Target: DUF995 domain-containing protein from an Alphaproteobacteria bacterium, possibly a single domain of it: MRLDIGGMTLALALCTAAPGASAQGVLKLAQAASPSESATAQRLVGVAAWNTLVGNSLTGKEDGETLVEYYAPDGTAKSMLGNEISTGKWALVGETICFQYSDQNEMECYKLEVMGNTVTFTDQKGTGTRYEILKGNPKGL

Starting nanobody (VHH), numbered sequentially along the chain: QVQLVESGGGLVQAEGSLRLSCLVSGDTDGIKFMGWYRQAPGKQREFVARIRPRHGTSYADSVRGRFTISKDNSKKTLYLQMGSLQPEDTAVYYCRLGGDDDYWGQGTQVTVSS

In silico complex, binder last:
Amino acid sequence: MRLDIGGMTLALALCTAAPGASAQGVLKLAQAASPSESATAQRLVGVAAWNTLVGNSLTGKEDGETLVEYYAPDGTAKSMLGNEISTGKWALVGETICFQYSDQNEMECYKLEVMGNTVTFTDQKGTGTRYEILKGNPKGL
Amino acid sequence: QVQLVESGGGLVQAEGSLRLSCLVSGDTDGIKFMGWYRQAPGKQREFVARIRPRHGTSYADSVRGRFTISKDNSKKTLYLQMGSLQPEDTAVYYCRLGGDDDYWGQGTQVTVSS
């Protein structure tokens, strides 16, 4: 909900004449106003969010145990909870990502949101779980 | 408000089998996993088996290969099929639903005689 940011360009651009320096700085401080730029992470949802996770992993904690999941480009998903590893499959269905692990035939689908290095999976009941994205496959899953 | 009611416990001879049931009622929003735990006399409650959507099933080493956790969403019931039971499996078994909130049943006694 926010609104107007910036058109106002006024935008600040300001000030250039002096071969000096200044100009950049404007941004500096002023950038200040624009701390919003560095403070505002791009929000991605749906397929765009999922594309940032393919070939990468996520981590979090559930009930005191560390969870790491890896999503291979070929549709394989691996889940490590504590020391236990399971293999399943992932597939996109519309704007949701769905999973099916080998010891269950039930498919579970989620809406995704990525902001910065954080991903949130929201299930069909509206319950969201937040995880941190890890580059690559650091656990060798 | 979620309520969990376990049933299916009882007395059984070693090498026998039992199936525990956990009937779930109420709003399960916020639940991320469901499972079974047990507490033997004089011991702390310990994990037995768990279902997580993006991992599948997990089992304590002491029951792996002998117990199977499953669920039936249409009956809103979580099951624990216990086979090859041994006296050391004697305990009160508890159903648990966990996540943003945490719910436990009152337990059902399983006694395995030798």

All structures and outcomes here are computed predictions, untested by experiment.

## Variant 1: CDR1 and CDR2

Problem: Is D29→Y/R54→K/H55→N/T57→H likely to harm binding?

Solution: No, it is likely to be highly beneficial, and this variant becomes the current lead. In CDR1, D29 only grazes the target, whereas Y29 rests on target G126. In CDR2, K54 keeps arginine's salt bridge to target E69 and its place among the target's aromatic F99, Y110 and F121. N55 trades histidine's contacts around target S79 and S86 for packing on E108, and H57 gives up threonine's hydrogen bonds to target D103. No single mutation can be credited.

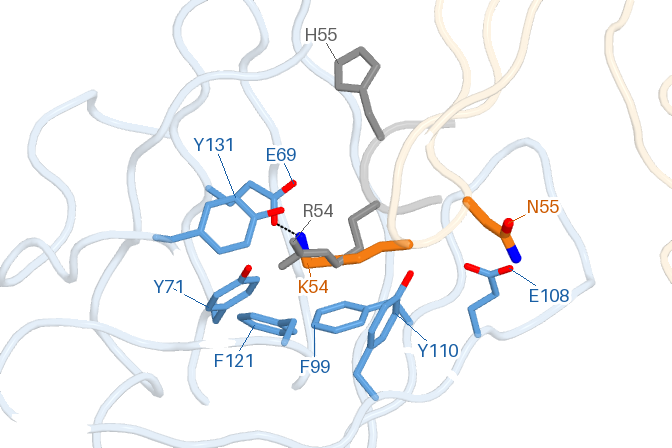
R54→K and H55→N, with old side chains in gray, new ones in orange, and target residues including E69, F99, E108 and Y110 in blue. Here and below, any dashes link polar atoms that lie close in one sampled model; only those that persist from model to model count as bonds in the text.

## Variant 2: position 28

Problem: Is the T28→E variant predicted to bind less well than the current lead?

Solution: Yes, far less well. T28 in CDR1 brushes target K125, but glutamate forms no lasting contact despite the complementary charge. Binder residues 29 to 31 also lose their hold on target K125, G126 and T127, suggesting that threonine helps position the loop.

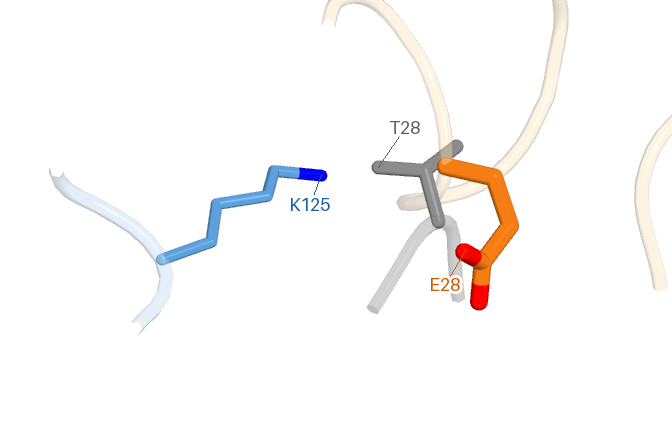
T28→E beside target K125.

## Variant 3: position 53

Problem: Is predicted binding diminished in the P53→I variant?

Solution: Yes, it is diminished. Isoleucine keeps proline's packing on target E62 and also reaches T129, while binder K54 gains a hydrogen bond to target Y131. These contacts do not explain the decline. Proline's ring may hold CDR2 in a useful shape.

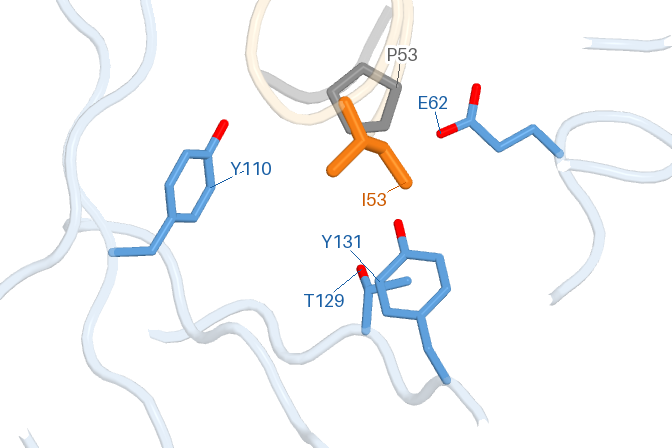
P53→I with target E62, Y110, T129 and Y131.

## Variant 4: position 59

Problem: Is Y59→F likely to be harmful?

Solution: No, it is likely neutral, and the current lead stays. Y59 in CDR2 only skims target E84, and phenylalanine makes no persistent contact. The tyrosine hydroxyl appears to contribute little.

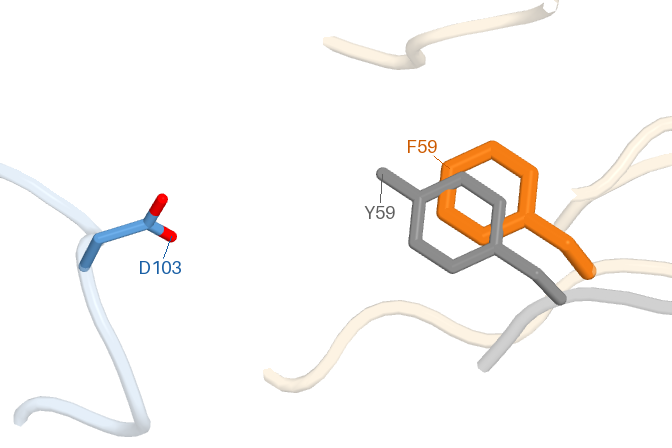
Y59→F shown with target D103.

## Variant 5: position 54

Problem: Is the K54→M variant expected to bind less well than the current lead?

Solution: Yes, much less well. Methionine still lies against target F99, Y110 and F121 and adds Y131, but it cannot keep lysine's salt bridge to target E69. Its neighbours rearrange too: binder R52 loses its own bridge to E69, P53 leaves target E62, and N55 moves from target E108 to L67. This wider disturbance of CDR2 may matter more than the missing charge.

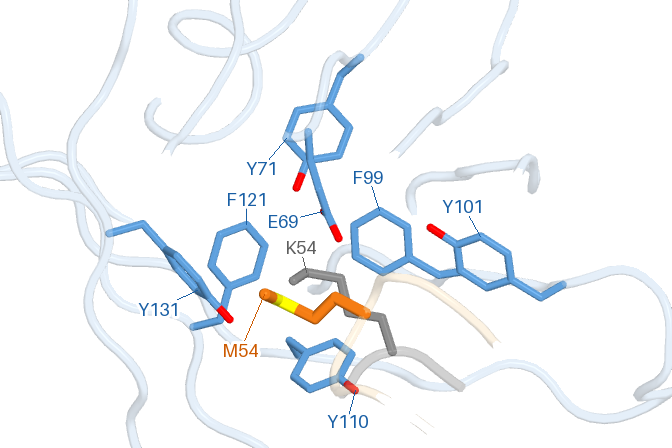
K54→M among target E69, F99, Y110, F121 and Y131.

## Variant 6: position 59

Problem: Does Y59→E diminish predicted binding?

Solution: Yes, it does. Like tyrosine, glutamate makes only marginal contact with target E84, and a new backbone hydrogen bond from binder N55 to target E108 does not compensate. Since phenylalanine is tolerated here, the cost may come from placing a negative charge near an acidic surface, or from losing the ring.

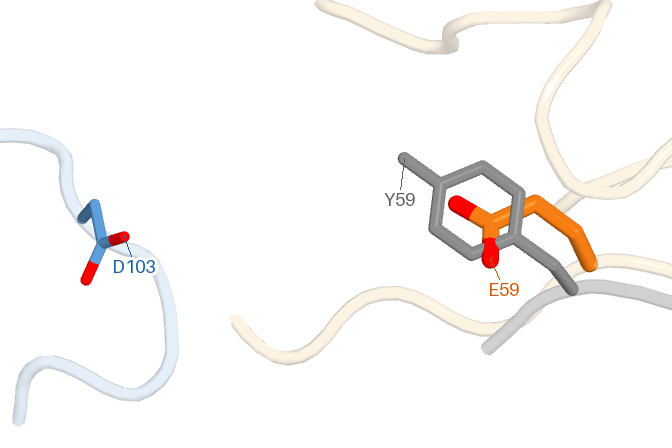
Y59→E shown with target D103.

## Variant 7: CDR1 and CDR2

Problem: Is Y29→D/F33→Y/K54→I/N55→F likely to hurt binding?

Solution: Yes, it is likely very harmful. D29 loses tyrosine's packing on target G126, while Y33 adds a hydrogen bond to the backbone of target D63. I54 stays among the target's aromatic rings without lysine's salt bridge, and F55 leaves target E108 for L58, L67, E69 and Y131. The nanobody shifts, and binder I31 and S58 lose their hydrogen bonds. The added bulk may be hard to accommodate, though no mutation can be singled out.

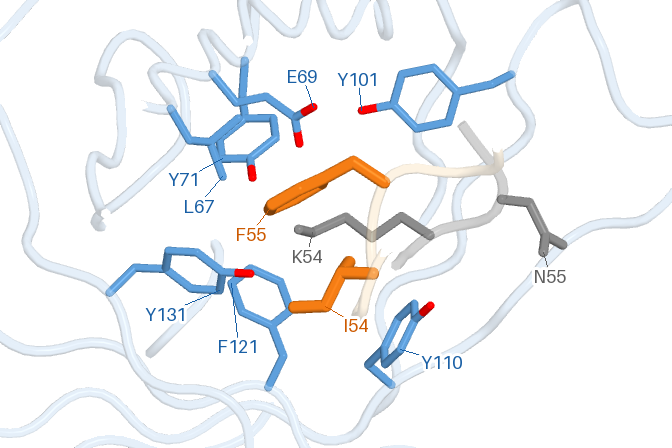
K54→I and N55→F near target L67, E69, Y110 and Y131.

## Variant 8: CDR1 and CDR2

Problem: Is the Y29→G/I31→P/R50→L/S58→F variant predicted to bind less well than the current lead?

Solution: Yes, considerably less well. G29 no longer rests on target G126, and P31 touches target T127 but lacks isoleucine's backbone hydrogen bond to K125. L50 forfeits arginine's salt bridge to target D63. F58 replaces serine's hydrogen bond to target E84 with packing across S79, L81, E84 and S86. The binding position shifts, and the new packing seems a poor exchange for the lost polar contacts.

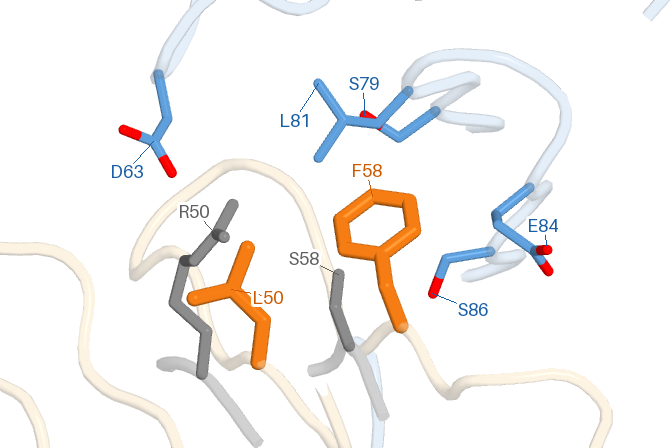
S58→F and R50→L with target D63, S79, L81, E84 and S86.

## Variant 9: CDR1 and CDR2

Problem: Is predicted binding diminished by G30→R/F33→I/R52→G/N55→P?

Solution: Yes, severely, and the model cannot place the nanobody reliably. In the current lead, G30 hydrogen-bonds to target T127, F33 rests on target D63, N55 lies against target E108, and R52 forms salt bridges to target E62 and E69. Removing that arginine is a plausible cause, as is reshaping the loops by moving glycine and adding proline, but these effects cannot be separated.

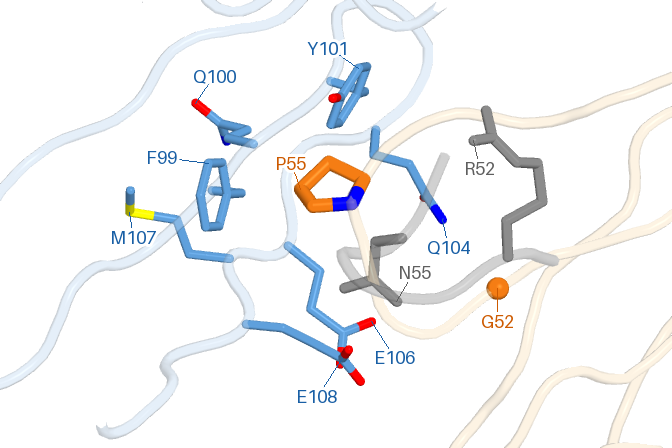
N55→P and R52→G laid onto the current lead's pose, with target residues including F99, Y101, E106 and E108.

## Variant 10: CDR1 and position 53

Problem: Is I31→D/K32→N/F33→L/P53→E likely to be harmful?

Solution: Yes, it is likely very harmful, and no dependable binding arrangement emerges. The original I31, K32 and F33 contact target K125, T127 and D63, respectively, while P53 sits against target E62. Glutamate at 53 could repel E62, although rewriting so much of CDR1 might be equally damaging.

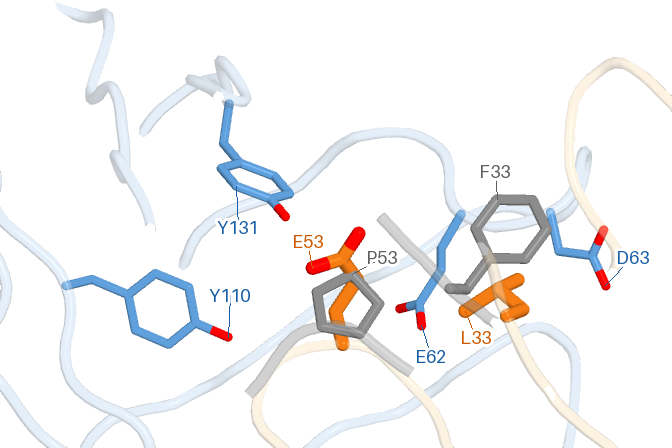
P53→E and F33→L with target E62, D63, Y110 and Y131.

## Variant 11: all three CDRs

Problem: Is the I31→T/R52→H/K54→H/R96→H variant expected to bind less well than the current lead?

Solution: Yes, far less well, and its placement on the target is uncertain. In the current lead, R52, K54 and R96 of CDR3 pair with the target's acidic E62, E69 and D63, while I31 hydrogen-bonds to target K125. Histidine is shorter and mostly uncharged at neutral pH, so it probably cannot sustain that network of salt bridges.

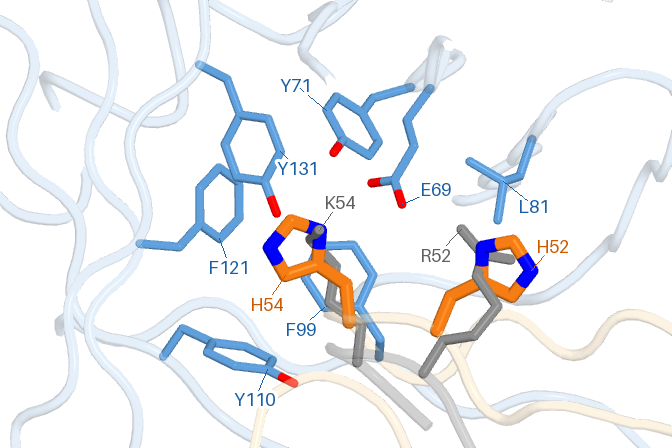
K54→H and R52→H near target E69, L81, F99 and Y110.

## Variant 12: CDR1 and CDR2

Problem: Does G30→N/P53→D/K54→E/S58→A diminish predicted binding?

Solution: Yes, greatly, leaving no trustworthy model of the complex. D53 and E54 put negative charges where proline meets target E62 and lysine meets target E69, so repulsion is a reasonable inference. A58 also lacks serine's hydroxyl for bonding to target E84, and N30 replaces the flexible glycine that bonds to target T127.

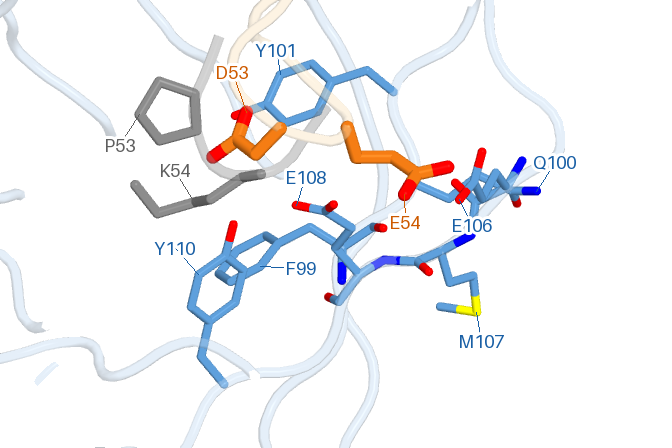
K54→E and P53→D overlaid on the current lead's pose, with target residues including F99, E106, E108 and Y110.

## Variant 13: position 33

Problem: Is F33→P likely to harm binding?

Solution: Yes, it is likely very harmful. Phenylalanine lies against target D63, whereas proline touches E62 instead. Binder residues 29 to 31 detach from target K125, G126 and T127, and binder K76 comes close to the like-charged K125. Proline probably distorts the end of CDR1, besides removing the aromatic ring.

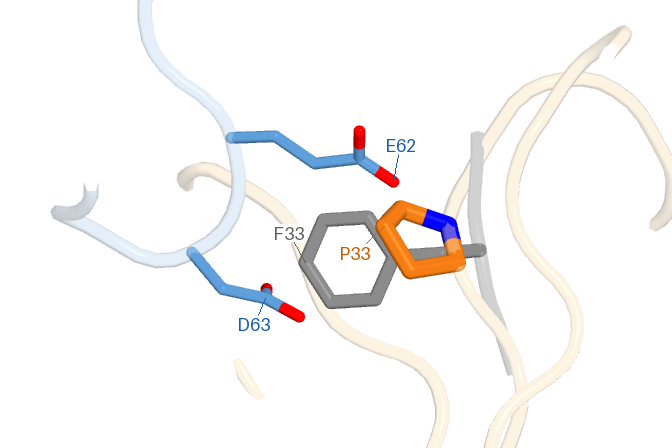
F33→P beside target E62 and D63.

## Variant 14: position 28

Problem: Is the T28→F variant predicted to bind less well than the current lead?

Solution: Yes, much less well. Phenylalanine packs against target K125 more fully than threonine does, but binder Y29 and I31 lose their contacts with target G126 and K125, and binder R52 loses its salt bridge to target E69. As with glutamate, a larger residue at 28 seems to unsettle its neighbours.

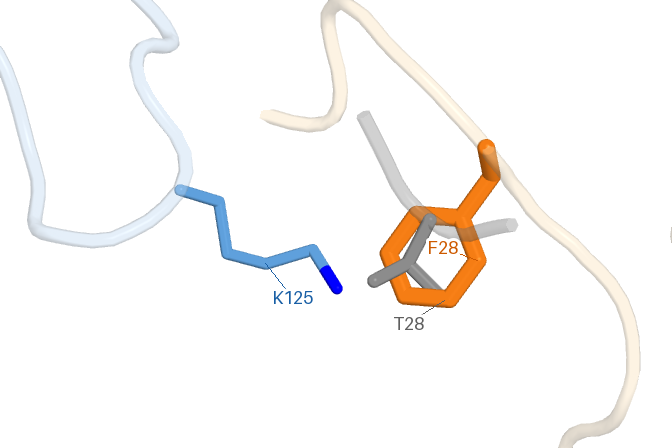
T28→F beside target K125.

## Variant 15: position 54

Problem: Is predicted binding diminished in the K54→L variant?

Solution: No, it is enhanced, and this variant becomes the current lead. Leucine gives up the salt bridge to target E69 and nestles among the target's F99, Y110, F121 and Y131. Binder N55 gains hydrogen bonds to target Y110 and the backbone of F99, and the backbone of binder Y59 bonds to target E84.

A positive charge at 54 therefore appears dispensable. Methionine touches the same rings yet fares far worse, so greasiness alone is not enough. Leucine's compact, branched shape may fill the pocket while letting its neighbours settle.

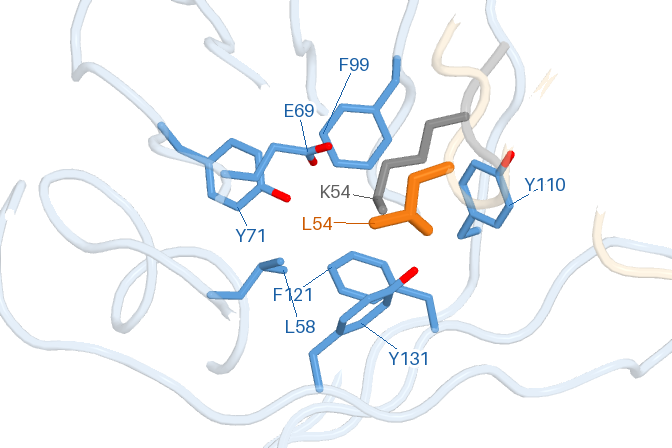
K54→L in the pocket near target E69, F99, Y110, F121 and Y131.

## Variant 16: position 53

Problem: With L54 now in place, is P53→I likely to be harmful?

Solution: Yes, it is again likely harmful. Isoleucine keeps proline's packing on target E62, adds a backbone hydrogen bond to it and reaches T129. However, binder R52 loses its salt bridges to target E62 and E69. Proline is preferred beside either lysine or leucine, which fits a role in shaping CDR2.

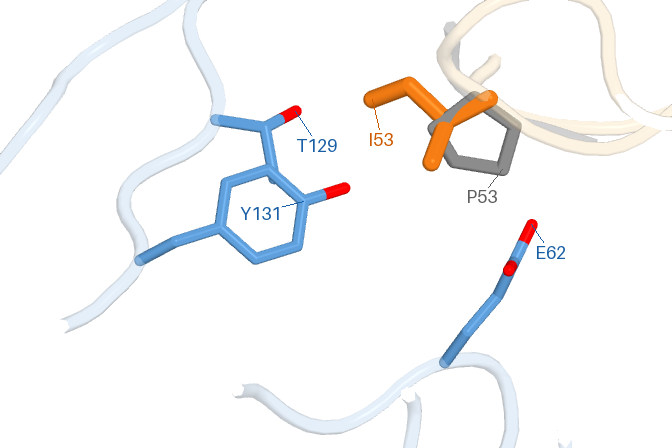
P53→I with target E62, T129 and Y131.

## Variant 17: position 57

Problem: Is the H57→R variant expected to bind less well than the current lead?

Solution: No, it is predicted to bind better and becomes the current lead. H57 packs against target Y101, S102 and N105 and hydrogen-bonds to N105, whereas arginine only brushes target E84, S86 and N105. In the framework, binder I69 and K71 lose backbone hydrogen bonds to N105, while binder Y37 gains a hydrogen bond to target D63. The contacts do not readily explain the gain, though extra positive charge may suit this acidic surface.

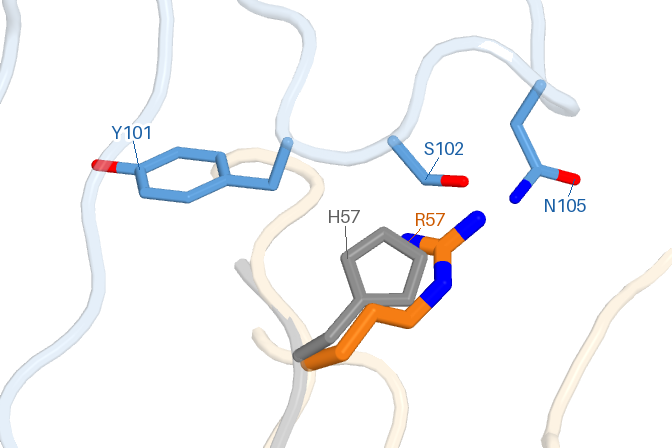
H57→R near target Y101, S102 and N105.

## The final design

The best design overall carries D29→Y/R54→L/H55→N/T57→R. Its interface is modelled with confidence, and it is predicted to bind far better than the starting nanobody.

Final sequence: QVQLVESGGGLVQAEGSLRLSCLVSGDTYGIKFMGWYRQAPGKQREFVARIRPLNGRSYADSVRGRFTISKDNSKKTLYLQMGSLQPEDTAVYYCRLGGDDDYWGQGTQVTVSS

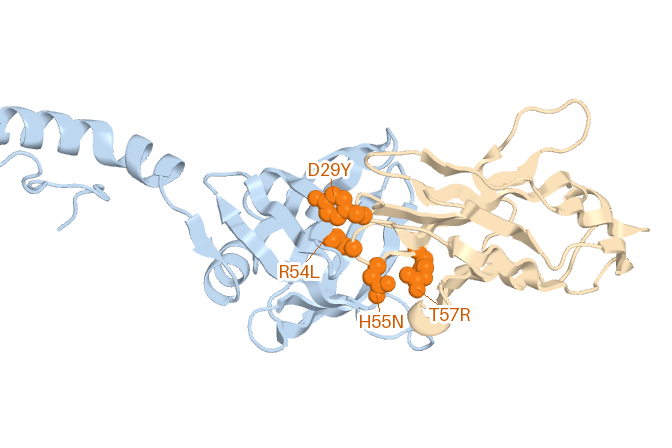
The final complex, with the target in pale blue, the binder in pale orange, and side chains that differ from the start as orange spheres.

## What the predictions favor

The predictions favor a well-fitted hydrophobic side chain surrounded by charged and polar contacts. Leucine is the best residue tried at binder position 54, in the pocket of target F99, Y110, F121 and Y131. Beside it, proline suits 53, and N55 supplies hydrogen bonds.

The target's acidic residues call for basic partners: binder R52 for E62 and E69, R50 and R96 for D63, R64 for E84, and K71 for E108. None of these is tested alone. Binder S58 adds a hydrogen bond to target E84, and arginine is preferred over histidine at 57 despite little direct contact.

In CDR1, the favored arrangement lays binder residues 28 to 32 along target K125 to G128, with small threonine at 28, tyrosine at 29 and glycine at 30, while F33 rests on target D63. Binder position 59 accepts either tyrosine or phenylalanine.

The predictions argue against glutamate or phenylalanine at 28, proline at 33, isoleucine at 53, methionine at 54 and glutamate at 59. They also disfavor combinations that strip out the arginines or add acids to CDR2. Extra contact at one position is a poor bargain when it costs the neighbouring residues theirs.